# An antibody Fv against an ABATE domain-containing protein

The target is an ABATE domain-containing protein from Pseudonocardiales.

Target sequence: MTSARGAEFVLLGGRPSLDIVATLGRRHTAAPVERVPDPESFARWLLAAGVLQEPAAVSDPQLLGARTLRESIYGAIRASMDARAADQAALDVVNSYARRPDLPPQLYDDGGALQVAPGEVGEPVAAALATIARDAVHLLGGPQARRIKRCDHPDCSTLFVDETQAARRRWCSMERCGNQIKVAGYRRRRPT

Starting Fv, numbered sequentially along each chain: VH: EVQLVQSGAEVKKPGESLKISCKGSGYDYGVYAIGWVRQMPGEGLEWLGIIERYSKPAKYSPSFQGQVTISVDKSINTAYLHWSSLKASDTAMYFCARVIILELSPTTPLMYPMPWGQGTLVTVSS VL: EIQMTQSPSTLSASVGDRVTITCRASQSIDDALAWYQQKPGKAPKLLIYKADTLHSGVPSRFSASGSGTEFTLTISGLQPDDFATYYCQQANDITLAFGQGTKVEIK

A model of the two together, with the target as the first chain:
């Protein structure tokens, strides 16, 4: 998921609506991390997350909109996880993006094997935001809403869908957070 | 459920500095952008500018560029409006508001403040 | 920068009246317009967004229409609670702008 340069983005949510939420890290700490602080970083995220296949220019208004959408998706997820009513303003934001034309899946033949890629569109950043928002609608309105979990690491705010049969996944990944907790627990149990 | 609570009324003299606050509650994970609005006594509403919680300097109405500073403390969900040297003409009611940003079209946002803080009256007199 | 012009500046009316307030934008803003009600000493309250959509909890006697450069707010069957100042706001640009306001007073 993350590259050798993987400190830039966290792509462990398993779907684009969770991965955009992960562009703000350590949300509940004194030092949150904004991973998409400018249009160029959001353009890179769109490629890294696989939402777009080609570079696209992002404007300042589009970045403001993208981060607003991100926070609205997060708010709706948290309301769902806490069994509380969602803020209607957050739902209005998500729905405003979701109603726009998305990136339509297209088939193409890659050397004898059919593949899926997003189709070319006139406004690729707008279509990407619509795609992300529609993913949030399907997640929150569908059966997997009850499987959304936060990583158990106290400083991590990464969300993921736990698709394991027994719902036992605790961390966003062993490499990022699981090993840190196991090392800390090992140290507490040892005599000094 | 989102609420914005502003700091109390201020009485100041010309040349003094002042920083007023707007603290959000019920939005630790739902509110992203805060705007400020001025209303001079007996007059209409004037947009001052907007700031995002986690990045970038504030963006100001051209009429107010350089006259005030908008800032945010990310750790306590608090936005500020700051004057380095107050003038008598700064006497006004100041509101903060959450700015909702919808996509109306690929190039046209729909941006409106809701909810609003209760307002902070600032009086500057000799 | 988009400028908003409201008319009238002041309007006298009686309970039960139908009142109409107009707002004109200096350039097209599509449907990116909101309307607010403000009572003295209070923060503004959102009435209408997206030119014609009632905000939750707003009475149905309020309605609005328009797109592009011309917009109207209508109150059908004015009530005592409706005597207030009303503002339009262009919602199309990050440098938001308000109309100068329309005060609705008891006749």
């Amino acid at each position: 998921m993350t590259s050798a340069r993987g400190a830039e983005f966290v792509l462990l949510g398993g779907r684009p609506s969770l991965d955009i939420v992960a562009t703000l890290g350590r949300r509940h700490t004194a030092a949150p991390v904004e991973r998409v602080p400018d249009p160029e970083s959001f353009a890179r995220w769109l490629l890294a997350a696989g939402v777009l296949q080609e570079p696209a220019a992002v404007s300042d208004p589009q970045l403001l909109g993208a981060r607003t959408l991100r926070e609205s998706i997060y708010g709706a997820i948290r309301a769902s996880m806490d069994a509380r009513a969602a803020d209607q303003a957050a739902l209005d934001v998500v729905n405003s993006y979701a109603r726009r034309p998305d990136l339509p899946p297209q088939l193409y033949d890659d050397g004898g094997a059919l593949q899926v890629a997003p189709g070319e569109v006139g406004e690729p950043v707008a279509a990407a935001l619509a795609t992300i928002a529609r993913d949030a609608v399907h997640l929150l309105g569908g059966p997997q809403a009850r499987r959304i979990k936060r990583c158990d690491h106290p400083d991590c705010s990464t969300l993921f869908v736990d698709e394991t049969q027994a719902a036992r996944r605790r961390w966003c990944s062993m490499e990022r957070c699981g090993n840190q907790i196991k090392v800390a627990g090992y140290r507490r149990r040892r005599p000094t | 459920e989102v609420q914005l609570v502003q700091s109390g009324a201020e009485v100041k003299k010309p040349g003094e500095s002042l920083k007023i606050s707007c603290k959000g509650s019920g939005y630790d994970y739902g509110v992203y952008a805060i705007g400020w609005v001025r209303q001079m006594p007996g007059e209409g509403l004037e947009w001052l500018g907007i700031i995002e919680r986690y990045s970038k300097p504030a963006k100001y109405s051209p009429s107010f560029q350089g006259q005030v500073t908008i800032s945010v403390d990310k750790s306590i969900n608090t936005a500020y409006l700051h004057w380095s040297s107050l003038k008598a003409s700064d006497t006004a009611m100041y509101f903060c508001a959450r700015v909702i940003i919808l996509e109306l079209s690929p190039t046209t946002p729909l941006m409106y403040p809701m909810p609003w803080g209760q307002g902070t009256l600032v009086t500057v007199s000799s | 920068e988009i400028q908003m012009t409201q008319s009238p500046s002041t309007l006298s009316a009686s309970v039960g009246d139908r009142v109409t307030i107009t707002c004109r934008a200096s350039q097209s803003i599509d449907d990116a317009l909101a309307w607010y009600q403000q009572k003295p000493g209070k923060a503004p309250k959102l009435l209408i967004y997206k030119a014609d959509t009632l905000h939750s909890g707003v009475p149905s006697r309020f309605s609005a229409s328009g797109s592009g450069t011309e917009f109207t707010l209508t109150i059908s069957g004015l009530q005592p609670d409706d005597f207030a100042t009303y503002y339009c706001q262009q919602a199309n640009d990050i440098t938001l702008a308000f109309g100068q306001g329309t005060k609705v007073e008891i006749k």

Every structure here, and every gain, loss or tie in binding, is a computational estimate rather than a measurement.

## Round 1: heavy Y29F + Y32E + Y54N + L104K

Against the starting design, our reference, these replacements give a large predicted binding advantage to the reference. Heavy Tyr29 in CDR-H1 rests on target Tyr74 and Gly75, whereas Phe only grazes Tyr74. Heavy Glu32 trades a hydrogen bond to target Arg67 for a salt bridge but loses Glu71. In CDR-H2, heavy Asn54 gives up packing on target Leu24 and Pro32, while heavy Lys104 changes little. Lost aromatic packing probably outweighs the new charge pair.

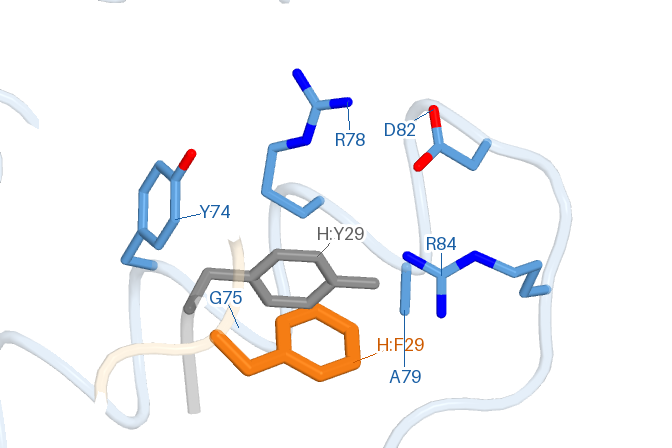
Heavy Y29F near target Tyr74, Gly75 and Arg78, with the old side chain gray, the new one orange and target residues blue. The close-ups each come from a single predicted structure, whose polar contacts are dashed; the text goes by what most predictions agree on, which may be fewer bonds.

## Round 2: heavy Y32R

Heavy Y32R is expected to lower affinity sharply. The tyrosine lies against target Arg67 and Glu71 and hydrogen-bonds to Arg67. With arginine, no reliable pose emerges. Losing the ring and placing a positive charge beside Arg67 are both plausible causes.

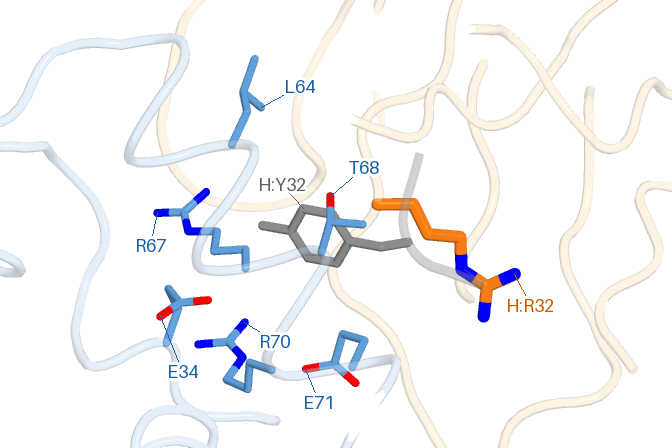
Heavy Y32R with target Arg67, Thr68 and Glu71.

## Round 3: heavy Y29M + R98N

The predicted effect of this pair on affinity is detrimental. Heavy Met29 does not keep the ring's contacts with target Tyr74 and Gly75. In CDR-H3, the short, neutral heavy Asn98 loses arginine's salt bridge to target Asp87. Either loss could be responsible.

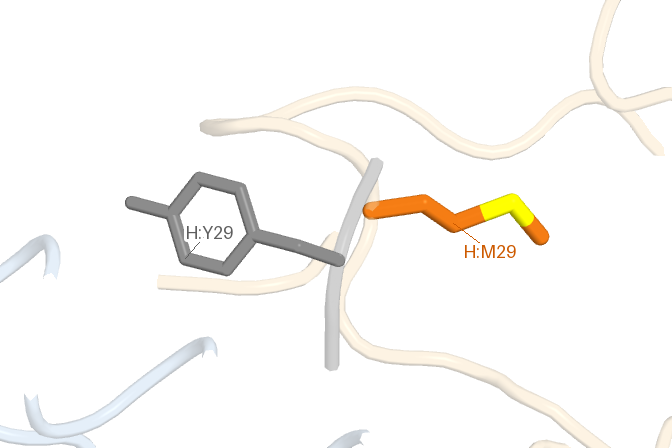
Heavy Y29M, with the old binder laid onto the new pose and no target residue close enough to draw.

## Round 4: heavy E103P

Introducing heavy E103P raises predicted affinity. In CDR-H3, the glutamate makes a backbone hydrogen bond to target Ser96 and leans on Tyr97 and Arg100. Proline loses the bond but packs against all three. Heavy Pro109 also gains target Pro61, and light Lys50 moves away from the like-charged target Arg99, although contacts with target Asp92 and Ala126 lapse. Proline may stiffen the loop in a useful shape. This variant becomes the reference.

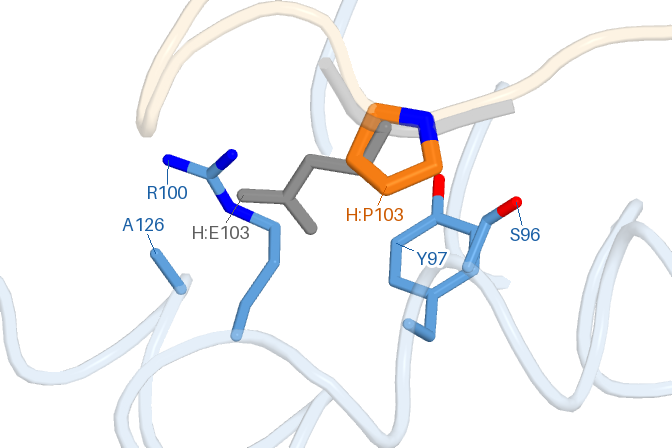
Heavy E103P with target Ser96, Tyr97 and Arg100.

## Round 5: heavy I100M + P106Y

Compared with the reference, this CDR-H3 pair is at a large disadvantage in predicted binding. Heavy Ile100 sits against target Ala89, but the more flexible methionine only brushes Ala89 and Val93. Heavy Tyr106 retains proline's contact with target Glu123 and loses its backbone hydrogen bond to Gln62. Both may disturb how the loop seats.

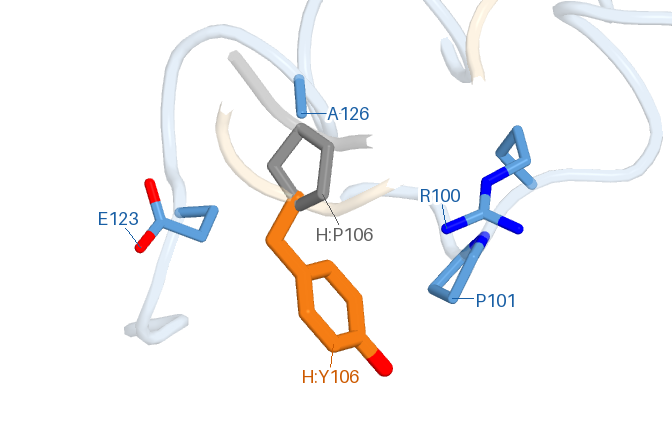
Heavy P106Y with target Arg100, Glu123 and Ala126.

## Round 6: heavy I101W + L102G + P103G + P106R

These replacements are expected to reduce affinity greatly, and the complex cannot be modelled with confidence. In the reference, heavy Ile101 meets target Leu64 and Thr68, heavy Leu102 meets Val93, and heavy Pro103 covers Ser96 and Tyr97. A bulky ring followed by two glycines probably spoils this fit and loosens the loop, while heavy Arg106 adds charge near target Arg100.

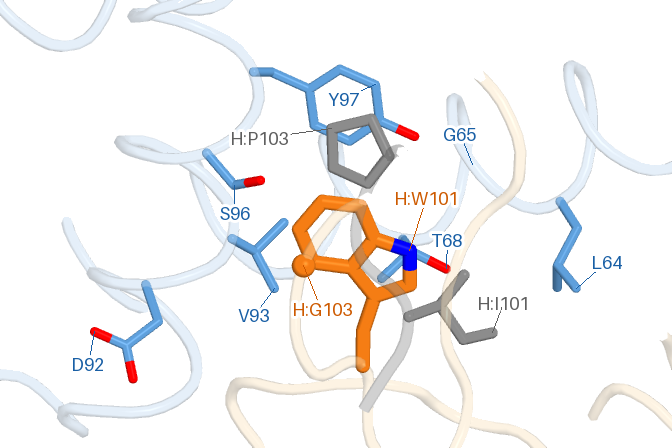
Heavy I101W and P103G with target Leu64, Thr68, Ser96 and Tyr97.

## Round 7: heavy P106Y

On its own, heavy P106Y has a detrimental predicted effect on affinity. Again the contact with target Glu123 survives and the bond to Gln62 disappears, and the ring adds bulk without finding a new partner. The drop is smaller than in round 5, suggesting that I100M carries its own cost there.

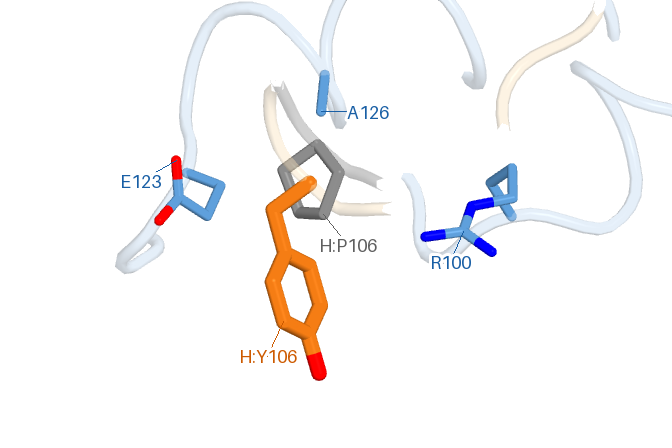
Heavy P106Y with target Arg100, Glu123 and Ala126.

## Round 8: heavy M111V

Introducing heavy M111V keeps predicted affinity about the same. This CDR-H3 methionine only skims target Leu64, and valine makes no lasting contact, so there is apparently little to lose. The reference keeps methionine.

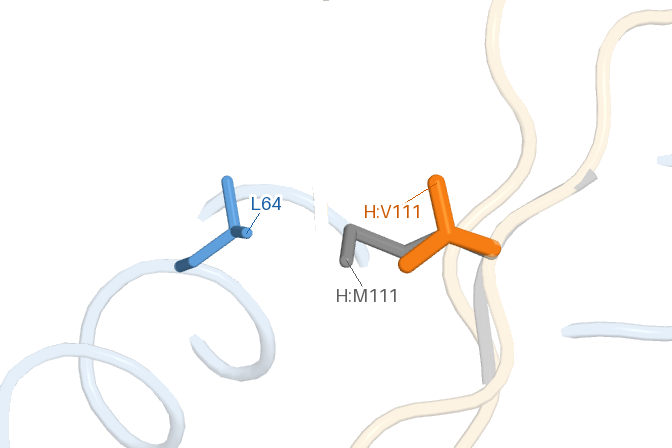
Heavy M111V with target Leu64.

## Round 9: heavy L102W + P103Q + P106V + light I94K

Between this variant and the reference, predicted binding strongly favors the reference. No dependable pose is found. Tryptophan may be too large where heavy Leu102 meets target Val93, and removing both prolines could relax CDR-H3. Light Ile94, in CDR-L3, has only a marginal contact with target Leu64 to lose. The individual effects cannot be separated.

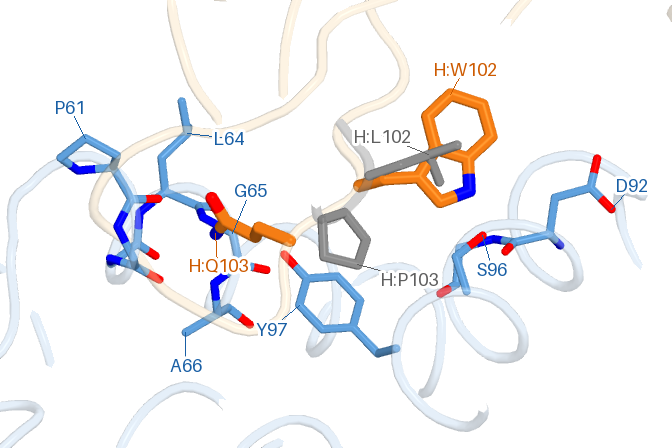
Heavy L102W and P103Q, laid onto the earlier design's pose, with target Val93, Ser96 and Tyr97.

## Round 10: heavy S55D + I101M + S105G + light Y49F

This set is expected to weaken binding substantially. Heavy Asp55 loses serine's hydrogen bond to target Arg67 and forms no salt bridge, despite its charge. Heavy Met101 keeps target Leu64 but loses Thr68. Heavy position 105 and light position 49 have only faint contacts to begin with. The pose also shifts, parting heavy Tyr32 from target Arg67 and bringing heavy Arg53 near that same positive charge, so the damage seems to spread beyond the replaced residues.

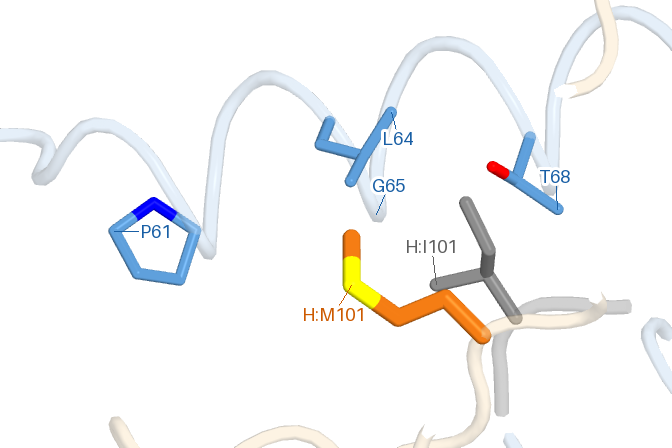
Heavy I101M with target Leu64, Gly65 and Thr68.

## Round 11: heavy G30N + P109Y

The predicted effect on affinity of these two replacements is beneficial. In CDR-H1, heavy Asn30 packs against target Asp87, which glycine hardly reaches. In CDR-H3, heavy Tyr109 keeps target Pro61 and adds Gln62. Heavy Tyr27 also picks up target Arg84, though light Lys50 returns to the vicinity of target Arg99. Both larger side chains plausibly fill spare room, and they go forward together in the new reference.

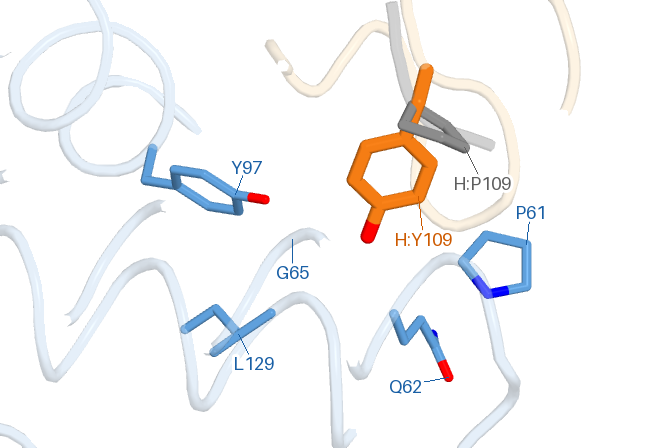
Heavy P109Y with target Pro61, Gln62 and Tyr97.

## Round 12: heavy K56W + P106F

Introducing this pair lowers predicted affinity steeply. In CDR-H2, heavy Trp56 loses lysine's glancing contact with target Pro37. Heavy Phe106 keeps target Glu123 but loses Ala126 and the bond to Gln62, and framework heavy Lys74 leaves target Pro32. As with tyrosine, a ring seems too large for position 106, although Trp56 may share the cost.

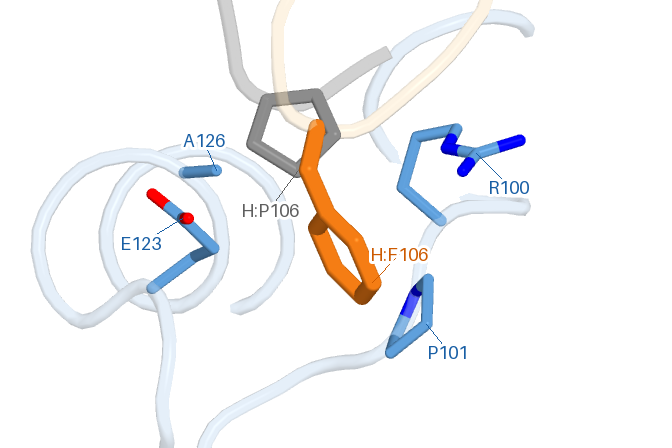
Heavy P106F with target Arg100, Glu123 and Ala126.

## Round 13: heavy Y54S

Heavy Y54S versus the reference ends with the predicted binding advantage to the reference. The ring spans target Leu24, Pro32 and Glu71, while serine merely grazes Glu34 and Arg67. Heavy Ser55 also loses its bond to target Arg67, and CDR-H1 loses contacts with target Arg78 and Asp87. The tyrosine therefore seems to supply packing and help position both loops.

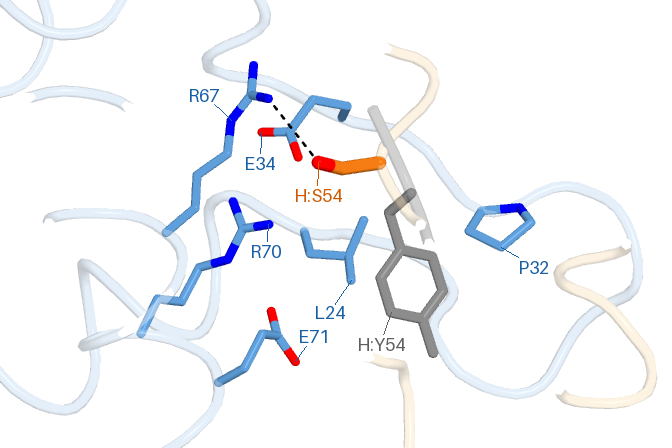
Heavy Y54S with target Leu24, Pro32, Arg67 and Glu71.

## Round 14: heavy Y29M + Y32R + L102W + light K50T

Together these are expected to lower affinity markedly, with no trustworthy pose. In the current reference, heavy Tyr29 hydrogen-bonds to target Arg84 and heavy Tyr32 to target Ser72, and both rings pack on the intervening helix. Both are removed, and tryptophan may crowd target Val93. Y32R alone is very costly in round 2, so any benefit of removing light Lys50's charge near target Arg99 could be masked.

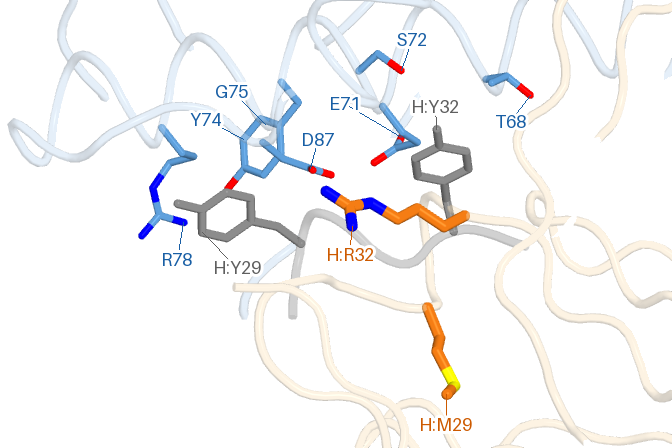
Heavy Y32R and Y29M, laid onto the earlier design's pose, with target Glu71, Ser72, Gly75 and Arg78.

## Round 15: heavy N30Y + Y54F + L102S + Y109K

The predicted effect on affinity is strongly detrimental, and the pose is uncertain. Heavy Ser102 offers little nonpolar surface to target Val93, heavy Lys109 removes the ring beside target Pro61 and Gln62, and heavy Tyr30 adds bulk at target Asp87. Heavy Phe54 drops only a hydroxyl, but its effect cannot be judged in this company.

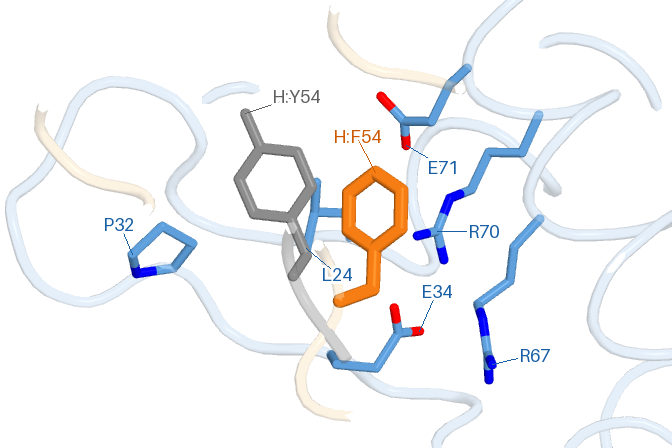
Heavy Y54F, laid onto the earlier design's pose, with target Leu24, Pro32 and Glu71.

## Round 16: heavy Y32L + light Y49A

Introducing these replacements lowers predicted affinity. Heavy Leu32 packs on target Arg67 and Thr68 but loses Glu71 and cannot replace the hydroxyl's bond to Ser72. Light Ala49, in the framework, loses a faint contact with target Asp92. A new salt bridge from heavy Asp28 to target Arg78 evidently does not compensate, suggesting that position 32 needs more than hydrophobicity.

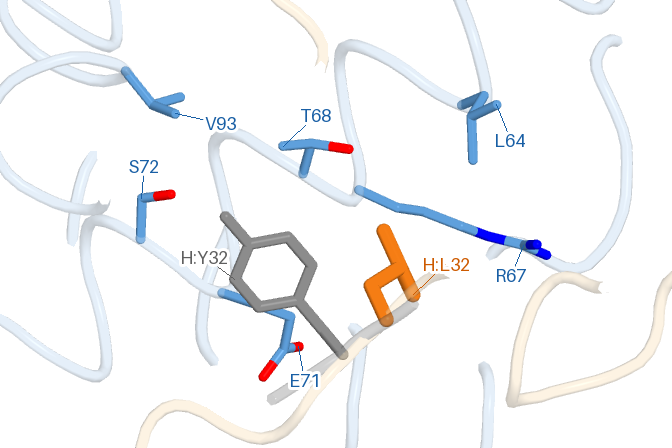
Heavy Y32L with target Arg67, Thr68, Glu71 and Ser72.

## Round 17: heavy K56S + L104I + P106A + light H55F

Set against the reference, this variant has the advantage in predicted binding. Heavy Ile104 preserves a backbone hydrogen bond to target Arg100, and neither heavy Ser56 nor light Phe55 makes steady contact. Light Tyr49 now packs on target Asp92, but the contacts do not clearly explain the gain. Heavy Ala106 keeps target Glu123 and loses the Gln62 bond, just as the aromatics do, which points to their bulk as the likelier problem. All four replacements are carried forward.

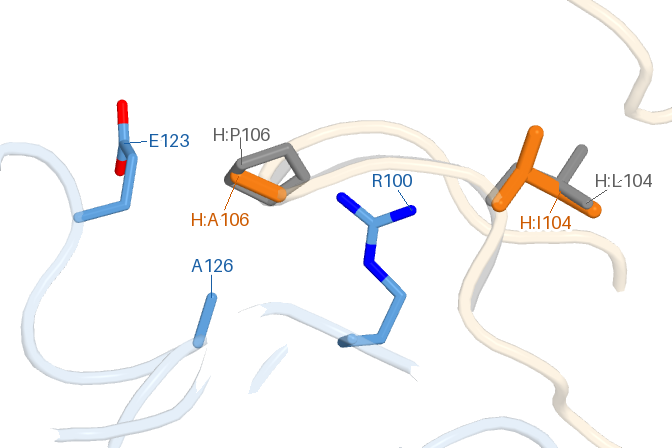
Heavy P106A and L104I with target Arg100, Glu123 and Ala126.

## The resulting design

The best design overall carries heavy G30N + K56S + E103P + L104I + P106A + P109Y and light H55F. It is predicted to bind far better than the start, with a confidently modelled interface.

Its sequence: VH: EVQLVQSGAEVKKPGESLKISCKGSGYDYNVYAIGWVRQMPGEGLEWLGIIERYSSPAKYSPSFQGQVTISVDKSINTAYLHWSSLKASDTAMYFCARVIILPISATTYLMYPMPWGQGTLVTVSS VL: EIQMTQSPSTLSASVGDRVTITCRASQSIDDALAWYQQKPGKAPKLLIYKADTLFSGVPSRFSASGSGTEFTLTISGLQPDDFATYYCQQANDITLAFGQGTKVEIK

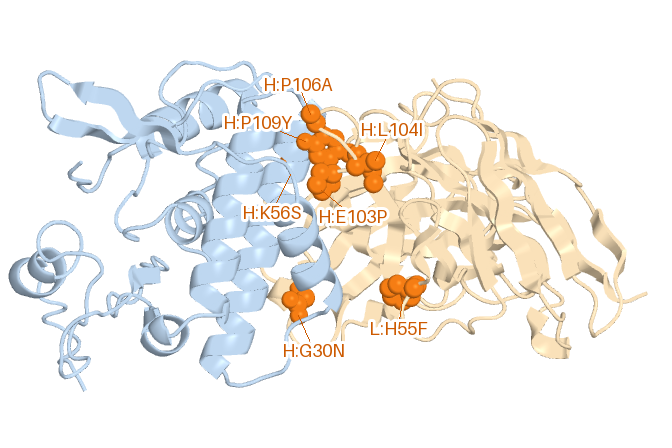
The whole complex, with the target pale blue, the binder pale orange and side chains that differ from the start as orange spheres.

## What this target wants from a binder

The predictions favor tyrosines at heavy positions 29, 32 and 54. The first two combine packing along the target helix from Thr68 to Arg78 with hydrogen bonds to Arg84 and Ser72, and the third covers Leu24 and Pro32. Around them, the favored design pairs heavy Glu52 and Ser55 with target Arg67, heavy Arg98 and Asn30 with target Asp87, and light Tyr49 and Lys50 with target Asp92.

In CDR-H3, the predictions favor medium-sized aliphatic side chains at heavy 100 to 102, facing target Ala89, Leu64, Thr68 and Val93. They also favor proline at heavy 103 against target Ser96 and Tyr97, a small residue at heavy 106, and tyrosine at heavy 109 beside target Pro61 and Gln62. Of the gains, only Pro103 is isolated.

The clearest things to avoid are arginine at heavy 32, serine at heavy 54 and an aromatic ring at heavy 106. Variants with tryptophan or glycine in the stretch from heavy 101 to 103 also fare poorly in the predictions, though always alongside other replacements.